Student: The target is a DUF6036 domain-containing protein from Kribbella: MSHGTPGRVPVVLNKAEILDHLTELADELAGRSLSCRLVVVGGSYLALHDLRESTADVDSLTRLTKEVKSVVRQVGERHGLKASWLNDSAAMFSPAGLDLDNCEVVYEHSHLTVLCPPAQQIFLMKLLASRAPDHDDMIALWPRCGFVSAPAAVDAYYLAYPFEEHDPFLVDYVQQIAELAGG

The starting minibinder is: GETEEEKLKKKIDELEDQMDDIYDKYIEKGEGDPENELIYQYMLYLLRKLRADPGNPKHMSILIAIIQAMQ

Structure prediction before any mutation:
């Protein structure tokens, strides 16, 4: 393989890289007289709060316009990232009761503001998704959420997602998360 | 040609785009009407079901009907 290009390797983003790419995105938006306010969630929340070392992408509850997606793709290409390194696929998981006034500003630029919901809402979105990486993420999040008990967290879950079918074993799973977080 | 799966995905994408207009009209520009917020949550629930099972005709029909009623 004397002249082969290395195969594509999935790229992960640490906190510093996320912030650097957000700055580049903000500068490109400014050059096009575009502005954007994002509510980011998922693994990027954990990376930005030093709860996880890296994430595969930056997930937004904010739907991205076609113009913003074009800028996102261009930034990604410069860094070997997929076109959707910042994406809005999480928007359909938005919890009831999301309130921008309760969100934390995690990045500020004249053309880009990035917010995160409180840790409780991040936990509840991961409980809804319940993929393999979400298990460890929920353990890391539990102490920040301030839920008084697993039953209280499950009550909050069904308030956030009122049409989800009730699972009689969900409280046992959340109790397991709480115990692992305390140990 | 497009497969049936590709056609269904495109339809779901179109419905999601129409939901953005409903969000802007009733949620972002609304005054926090609890009924509209609950209906929007139900549309999000249906969208998640359709993304997991695109061929579900019940969920598709209901989501289309809600979108048409709110447009």
């Amino acid at each position: 393989m004397s002249h082969g290009t290395p195969g594509r390797v999935p790229v992960v983003l640490n906190k510093a890289e996320i912030l650097d790419h957000l700055t580049e995105l903000a500068d490109e938006l400014a050059g096009r007289s575009l502005s954007c306010r994002l509510v980011v969630v998922g693994g990027s929340y954990l990376a930005l709060h030093d709860l996880r070392e890296s994430t595969a992408d930056v997930d937004s509850l904010t739907r991205l316009t076609k113009e913003v997606k074009s800028v996102v793709r261009q930034v990604g290409e410069r860094h070997g990232l997929k076109a959707s390194w910042l994406n809005d696929s999480a928007a359909m998981f938005s919890p009831a009761g999301l309130d921008l006034d309760n969100c934390e500003v995690v990045y500020e630029h004249s053309h880009l503001t990035v917010l995160c919901p409180p840790a409780q809402q991040i936990f509840l979105m991961k409980l809804l998704a319940s993929r393999a990486p979400d298990h460890d993420d929920m353990i890391a999040l539990w102490p920040r959420c301030g839920f008084v008990s697993a039953p209280a967290a499950v009550d909050a879950y069904y308030l956030a997602y009122p049409f989800e079918e009730h699972d009689p074993f969900l409280v046992d799973y959340v109790q397991q998360i709480a115990e692992l977080a305390g140990g | 040609g497009e497969t049936e799966e590709e056609k269904l995905k495109k339809k779901i994408d179109e419905l999601e785009d129409q939901m953005d207009d409903i969000y802007d009209k009733y949620i972002e520009k609304g005054e926090g009407d609890p009924e509209n917020e609950l209906i929007y949550q139900y549309m999000l629930y249906l969208l998640r079901k359709l993304r997991a099972d695109p061929g579900n005709p019940k969920h598709m029909s209901i989501l289309i009907a809600i979108i048409q009623a709110m447009q």

Tutor: Every structure and effect here is a model's prediction, and no binding has been measured.

Student: After E14D+Y42E, does the binder bind the target more or less avidly?

Tutor: Far less avidly, the model predicts, and it cannot place the binder reliably. In the starting design, binder Tyr42 rests against target Phe163, while Glu14 makes no lasting contact. Losing an aromatic partner could hurt, but this pair doesn't show which mutation is responsible.

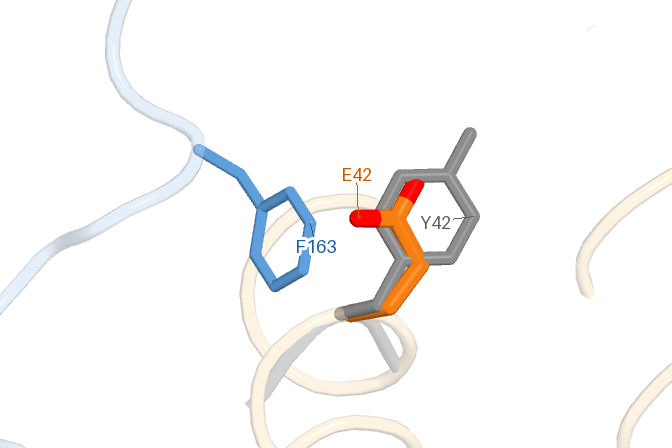
Y42E beside target Phe163, with the old side chain gray, the new one orange and the target blue. In every panel, a dashed line is a polar contact in that particular model; the text counts only contacts that most of the models share.

Student: I'd welcome your opinion on whether D17H+R48E pushes the affinity up or down.

Tutor: Sharply down in the prediction, with no dependable pose. Arg48, on the binder's second helix, lies against target Met92, Phe93 and Leu128, hydrogen-bonds to the Met92 backbone and forms a salt bridge with Glu164. Glutamate there would probably repel Glu164. The variant also gives up binder Asp17's salt bridge to target Arg63.

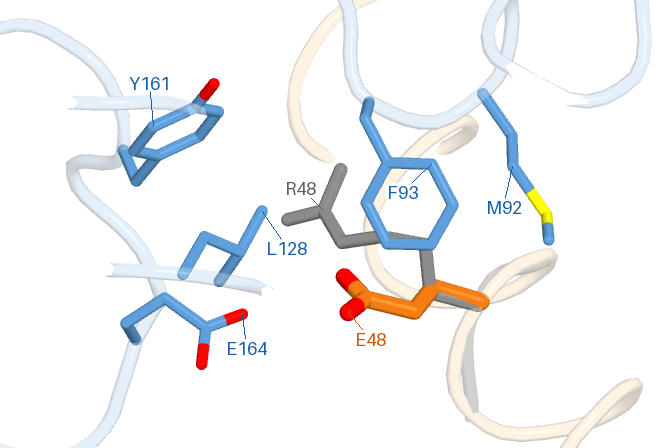
R48E with target Met92, Phe93, Leu128 and Glu164.

Student: What does L44T+L47M+R48Y do to the strength of the complex?

Tutor: It is predicted to weaken it greatly, leaving the arrangement uncertain. Binder Leu44 and Leu47 both give target Met92 a hydrophobic surface to lie on. Threonine offers less of that, and tyrosine lacks Arg48's positive charge, so there are several possible causes.

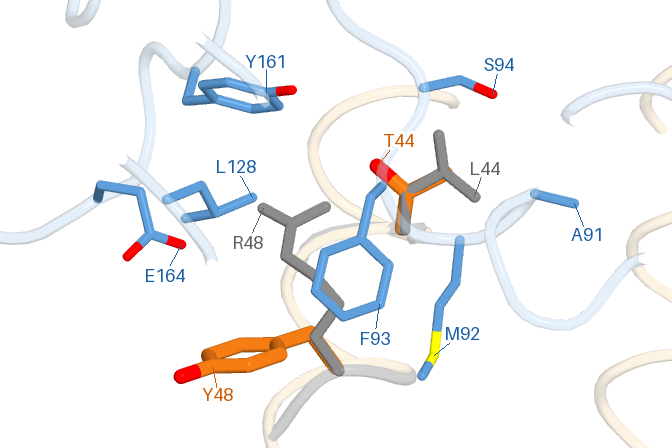
R48Y and L44T with target Met92, Phe93, Leu128 and Glu164.

Student: After D20Q+Y45I+R48L, is binding tighter or looser?

Tutor: Much looser, by prediction, and no trustworthy complex emerges. Binder Asp20 pairs with target Arg63, and Tyr45 leans on target Phe163 and Glu164. Both are replaced, while leucine at 48 keeps hydrophobic character but cannot supply arginine's hydrogen bond or salt bridge.

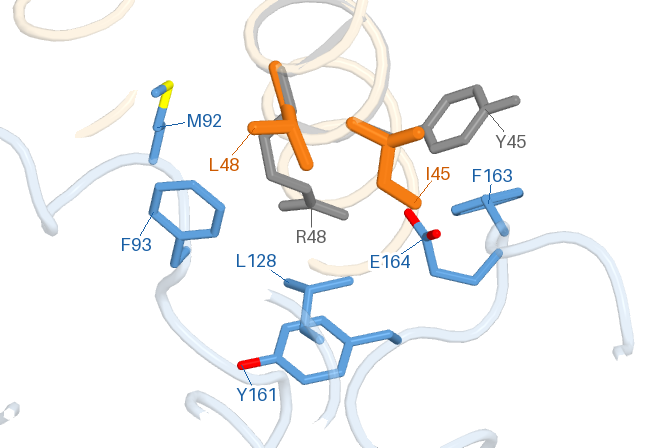
R48L and Y45I with target Met92, Phe93, Phe163 and Glu164.

Student: Does D20A+D21A push the affinity up or down?

Tutor: Up, the model says, making this the best design so far. On the binder's first helix, Ala20 only grazes target Arg63, so Asp20's salt bridge appears dispensable. Position 21 has no stable contact either way. The contacts don't explain the gain, though alanine favors helices more than aspartate does and may steady this one.

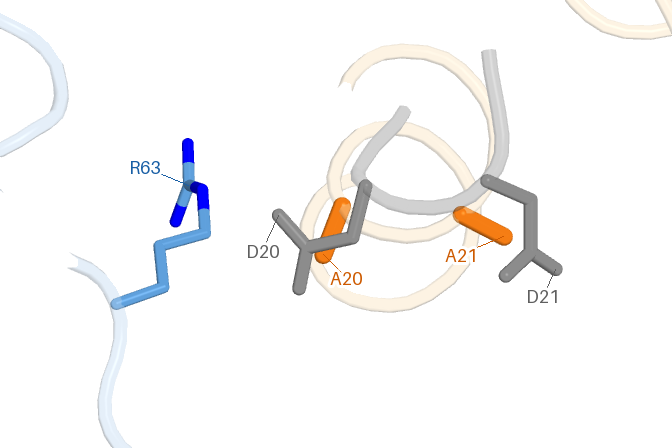
D20A and D21A near target Arg63.

Student: What does adding D24E+Y42E+K58E do to the complex?

Tutor: It strengthens it greatly in the prediction, and we carry all three forward. Binder Glu42 lies against target Phe163, as tyrosine did, while positions 24 and 58 stay clear of the target. Nothing in those contacts accounts for the gain. Y42E also appears in the first variant, so its accompanying residues evidently matter.

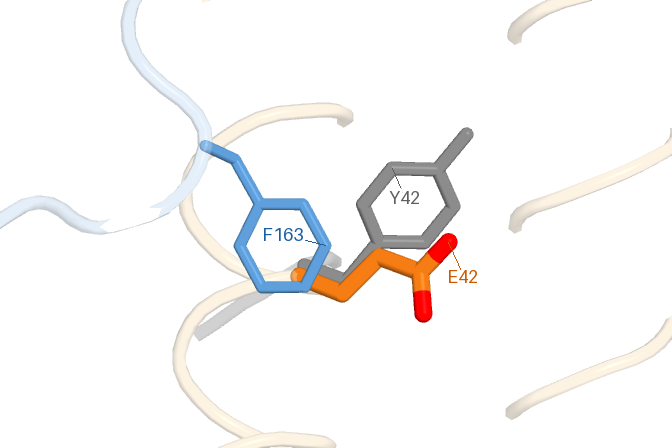
Y42E beside target Phe163.

Student: After E37D+L38M+R48K, does it bind more or less avidly?

Tutor: Far less avidly than the best design so far, the model suggests, with no settled pose. Binder Glu37 touches target Ala96 and hydrogen-bonds to the Gly97 backbone, and Leu38 sits against target Pro162 and Phe163. These mutations look conservative, but aspartate has less reach, and lysine lacks arginine's flat, branched hydrogen-bonding tip. Keeping the charges isn't enough in this combination.

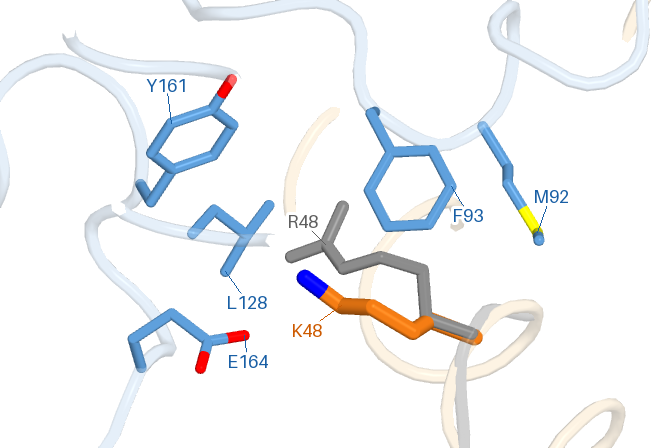
R48K with target Met92, Phe93, Leu128 and Glu164.

Student: What's your opinion of A20D+R48I: affinity up or down?

Tutor: Steeply down, as modelled, and the binder's position becomes doubtful. Binder Ala20 touches target Arg63, and the mutation there merely restores a residue the starting design accommodates. That throws more suspicion on Ile48, which is too short and nonpolar to reproduce arginine's bonds to target Met92 and Glu164.

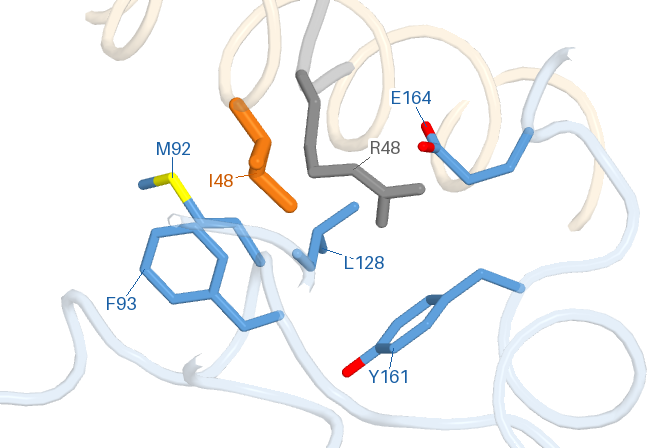
R48I with target Met92, Phe93, Leu128 and Glu164.

Student: What does E42H+L44K do to the strength of the complex?

Tutor: The model expects a much weaker complex. Binder His42 still meets target Phe163, and Lys44 keeps the contact with target Met92 while adding hydrogen bonds to Ser94, including its backbone. Burying a charge where leucine sat may cost more than those bonds repay, though histidine could also contribute.

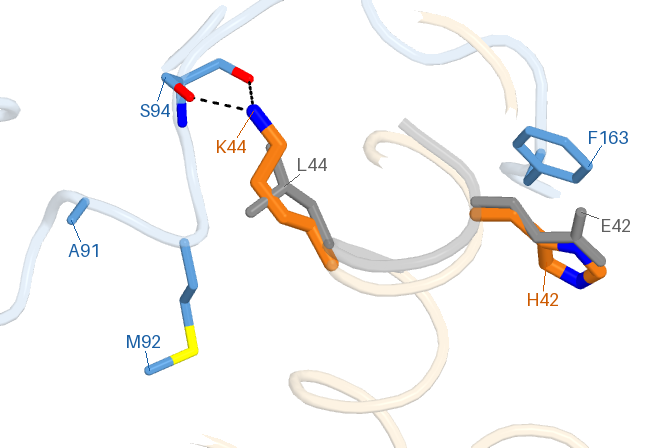
L44K and E42H with target Met92, Ser94 and Phe163.

Student: After E16G+L38F+E42D, is binding more or less avid?

Tutor: Much less avid, it seems, and the prediction yields no reliable placement. Glycine removes binder Glu16's salt bridge to target Arg63 and tends to loosen helices. Phe38 may crowd target Pro162 and Phe163, where leucine fits, and Asp42 has less reach toward Phe163 than glutamate.

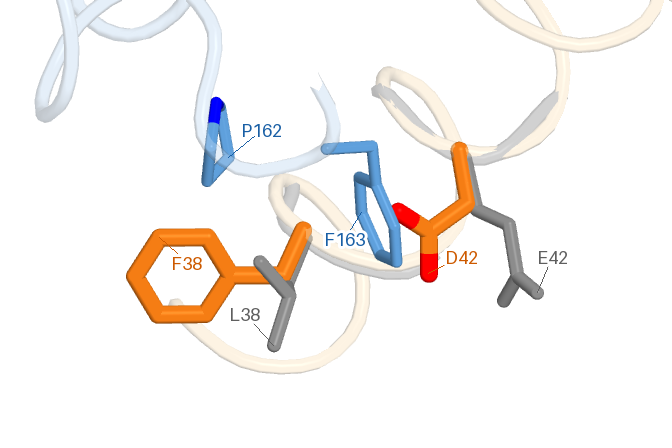
L38F and E42D with target Pro162 and Phe163.

Student: Would you say E2M+E42F pushes the affinity up or down?

Tutor: Up, according to the model, and this becomes the best design so far. Binder Phe42 takes over the contact with target Phe163, plausibly a better match between hydrophobic rings. Position 2, in a loop, holds no contact before or after, so Phe42 is the likelier contributor, though it isn't tested alone.

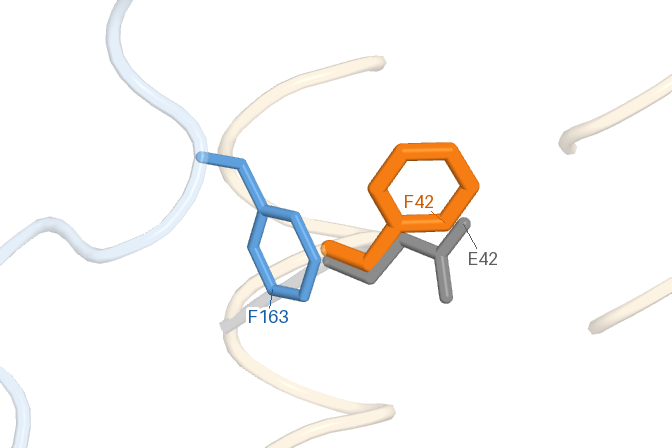
E42F beside target Phe163.

Student: What does K7R+Y26H+F42E do to the complex?

Tutor: It weakens it in the prediction. Binder Glu42 still touches target Phe163, but without a ring, and positions 7 and 26 remain off the interface. Target Arg63 also gains a salt bridge from binder Asp17 and loses a hydrogen bond from binder Tyr40. The result fits a preference for Phe42 in this setting, without proving it.

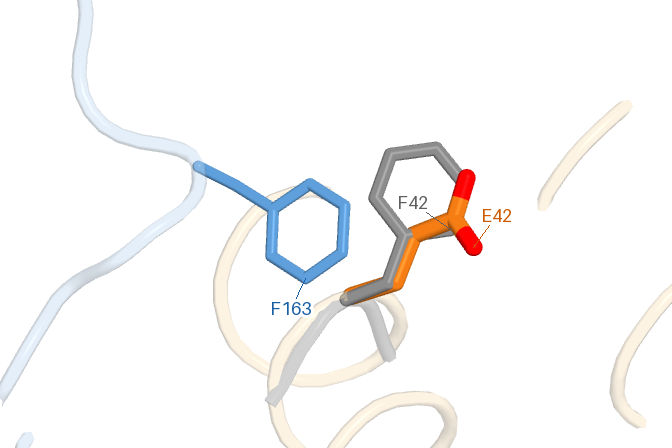
F42E beside target Phe163.

Student: After E16Q+F42E, does it bind more or less avidly?

Tutor: Far less avidly, the model predicts, with no convincing pose. Glutamine neutralizes binder Glu16, which pairs with target Arg63, while the ring facing target Phe163 goes too. Giving up both together may be too much.

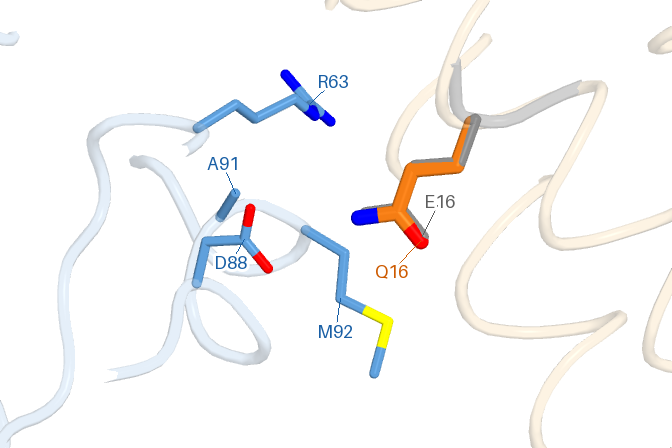
E16Q with target Arg63, Asp88, Ala91 and Met92.

Student: And does K10E+E16Q+H59N push the affinity up or down?

Tutor: Neither direction, it seems, in the prediction, so the best design so far stays. Binder Gln16 lies against target Arg63 and hydrogen-bonds to it, while positions 10 and 59 make no lasting contact. Binder Tyr40 loses its bond to Arg63, but Asp17 gains a salt bridge there and Asp13 a backbone hydrogen bond. Binder Glu28 also pairs with target Arg37. These may compensate, so position 16 can do without its charge in this variant, which keeps Phe42.

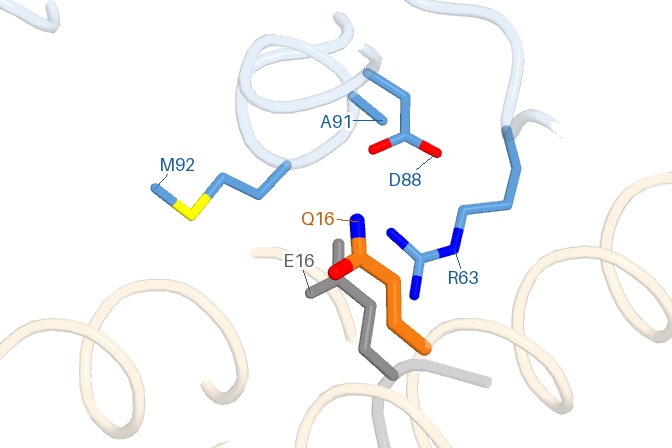
E16Q with target Arg63, Asp88, Ala91 and Met92.

Student: What does L44W+R48M+R51N do to the strength of the complex?

Tutor: It greatly weakens the modelled complex, whose geometry becomes uncertain. All three original binder residues touch target Met92. Tryptophan may crowd it, asparagine may fall short of it, and methionine at 48 offers a long chain without arginine's polar tip.

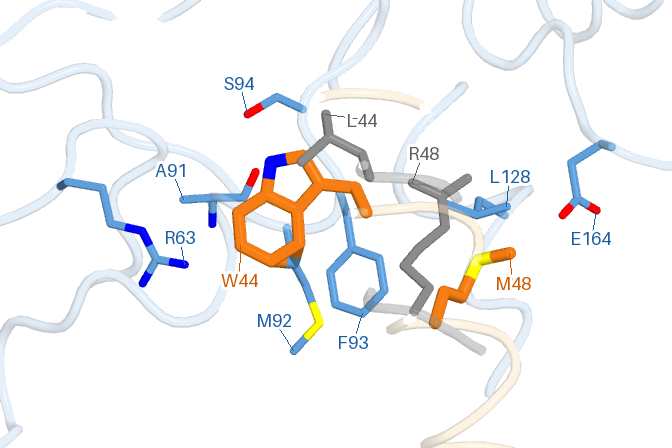
R48M and L44W with target Met92, Phe93, Ser94 and Glu164.

Student: Which design comes out best overall?

Tutor: The one carrying E2M+D20A+D21A+D24E+Y42F+K58E, predicted to bind far better than the start, with a confidently modelled interface: GMTEEEKLKKKIDELEDQMAAIYEKYIEKGEGDPENELIYQFMLYLLRKLRADPGNPEHMSILIAIIQAMQ

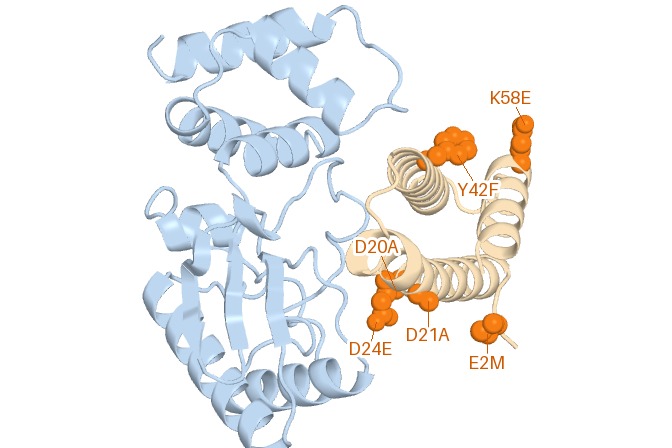
The final complex, with the target pale blue, the binder pale orange and side chains that differ from the start as orange spheres.

Student: So what does this target want from a binder?

Tutor: The predictions favor a helix laid across the target loops bearing Met92 and Phe163. They favor arginine at binder position 48, reaching the target's Met92 backbone and Glu164. Every variant replacing it fares far worse, although each carries other mutations too. Around target Met92, the favored design keeps binder Leu44, Leu47 and Arg51. Around target Phe163, it has hydrophobic binder Leu38 and aromatic Phe42 and Tyr45, with Gln41 hydrogen-bonding to the target's Ser94 backbone. Glutamate can serve at 42, but variants with phenylalanine come out ahead.

Target Arg63 appears more adaptable. Binder Glu16 and Tyr40 provide its polar partners, glutamine can stand in at 16 in some settings, and a small alanine suffices at 20. The predictions argue against replacing Arg48, even with lysine, and suggest caution over charge or extra bulk at 44, or giving up Glu16 and Phe42 together.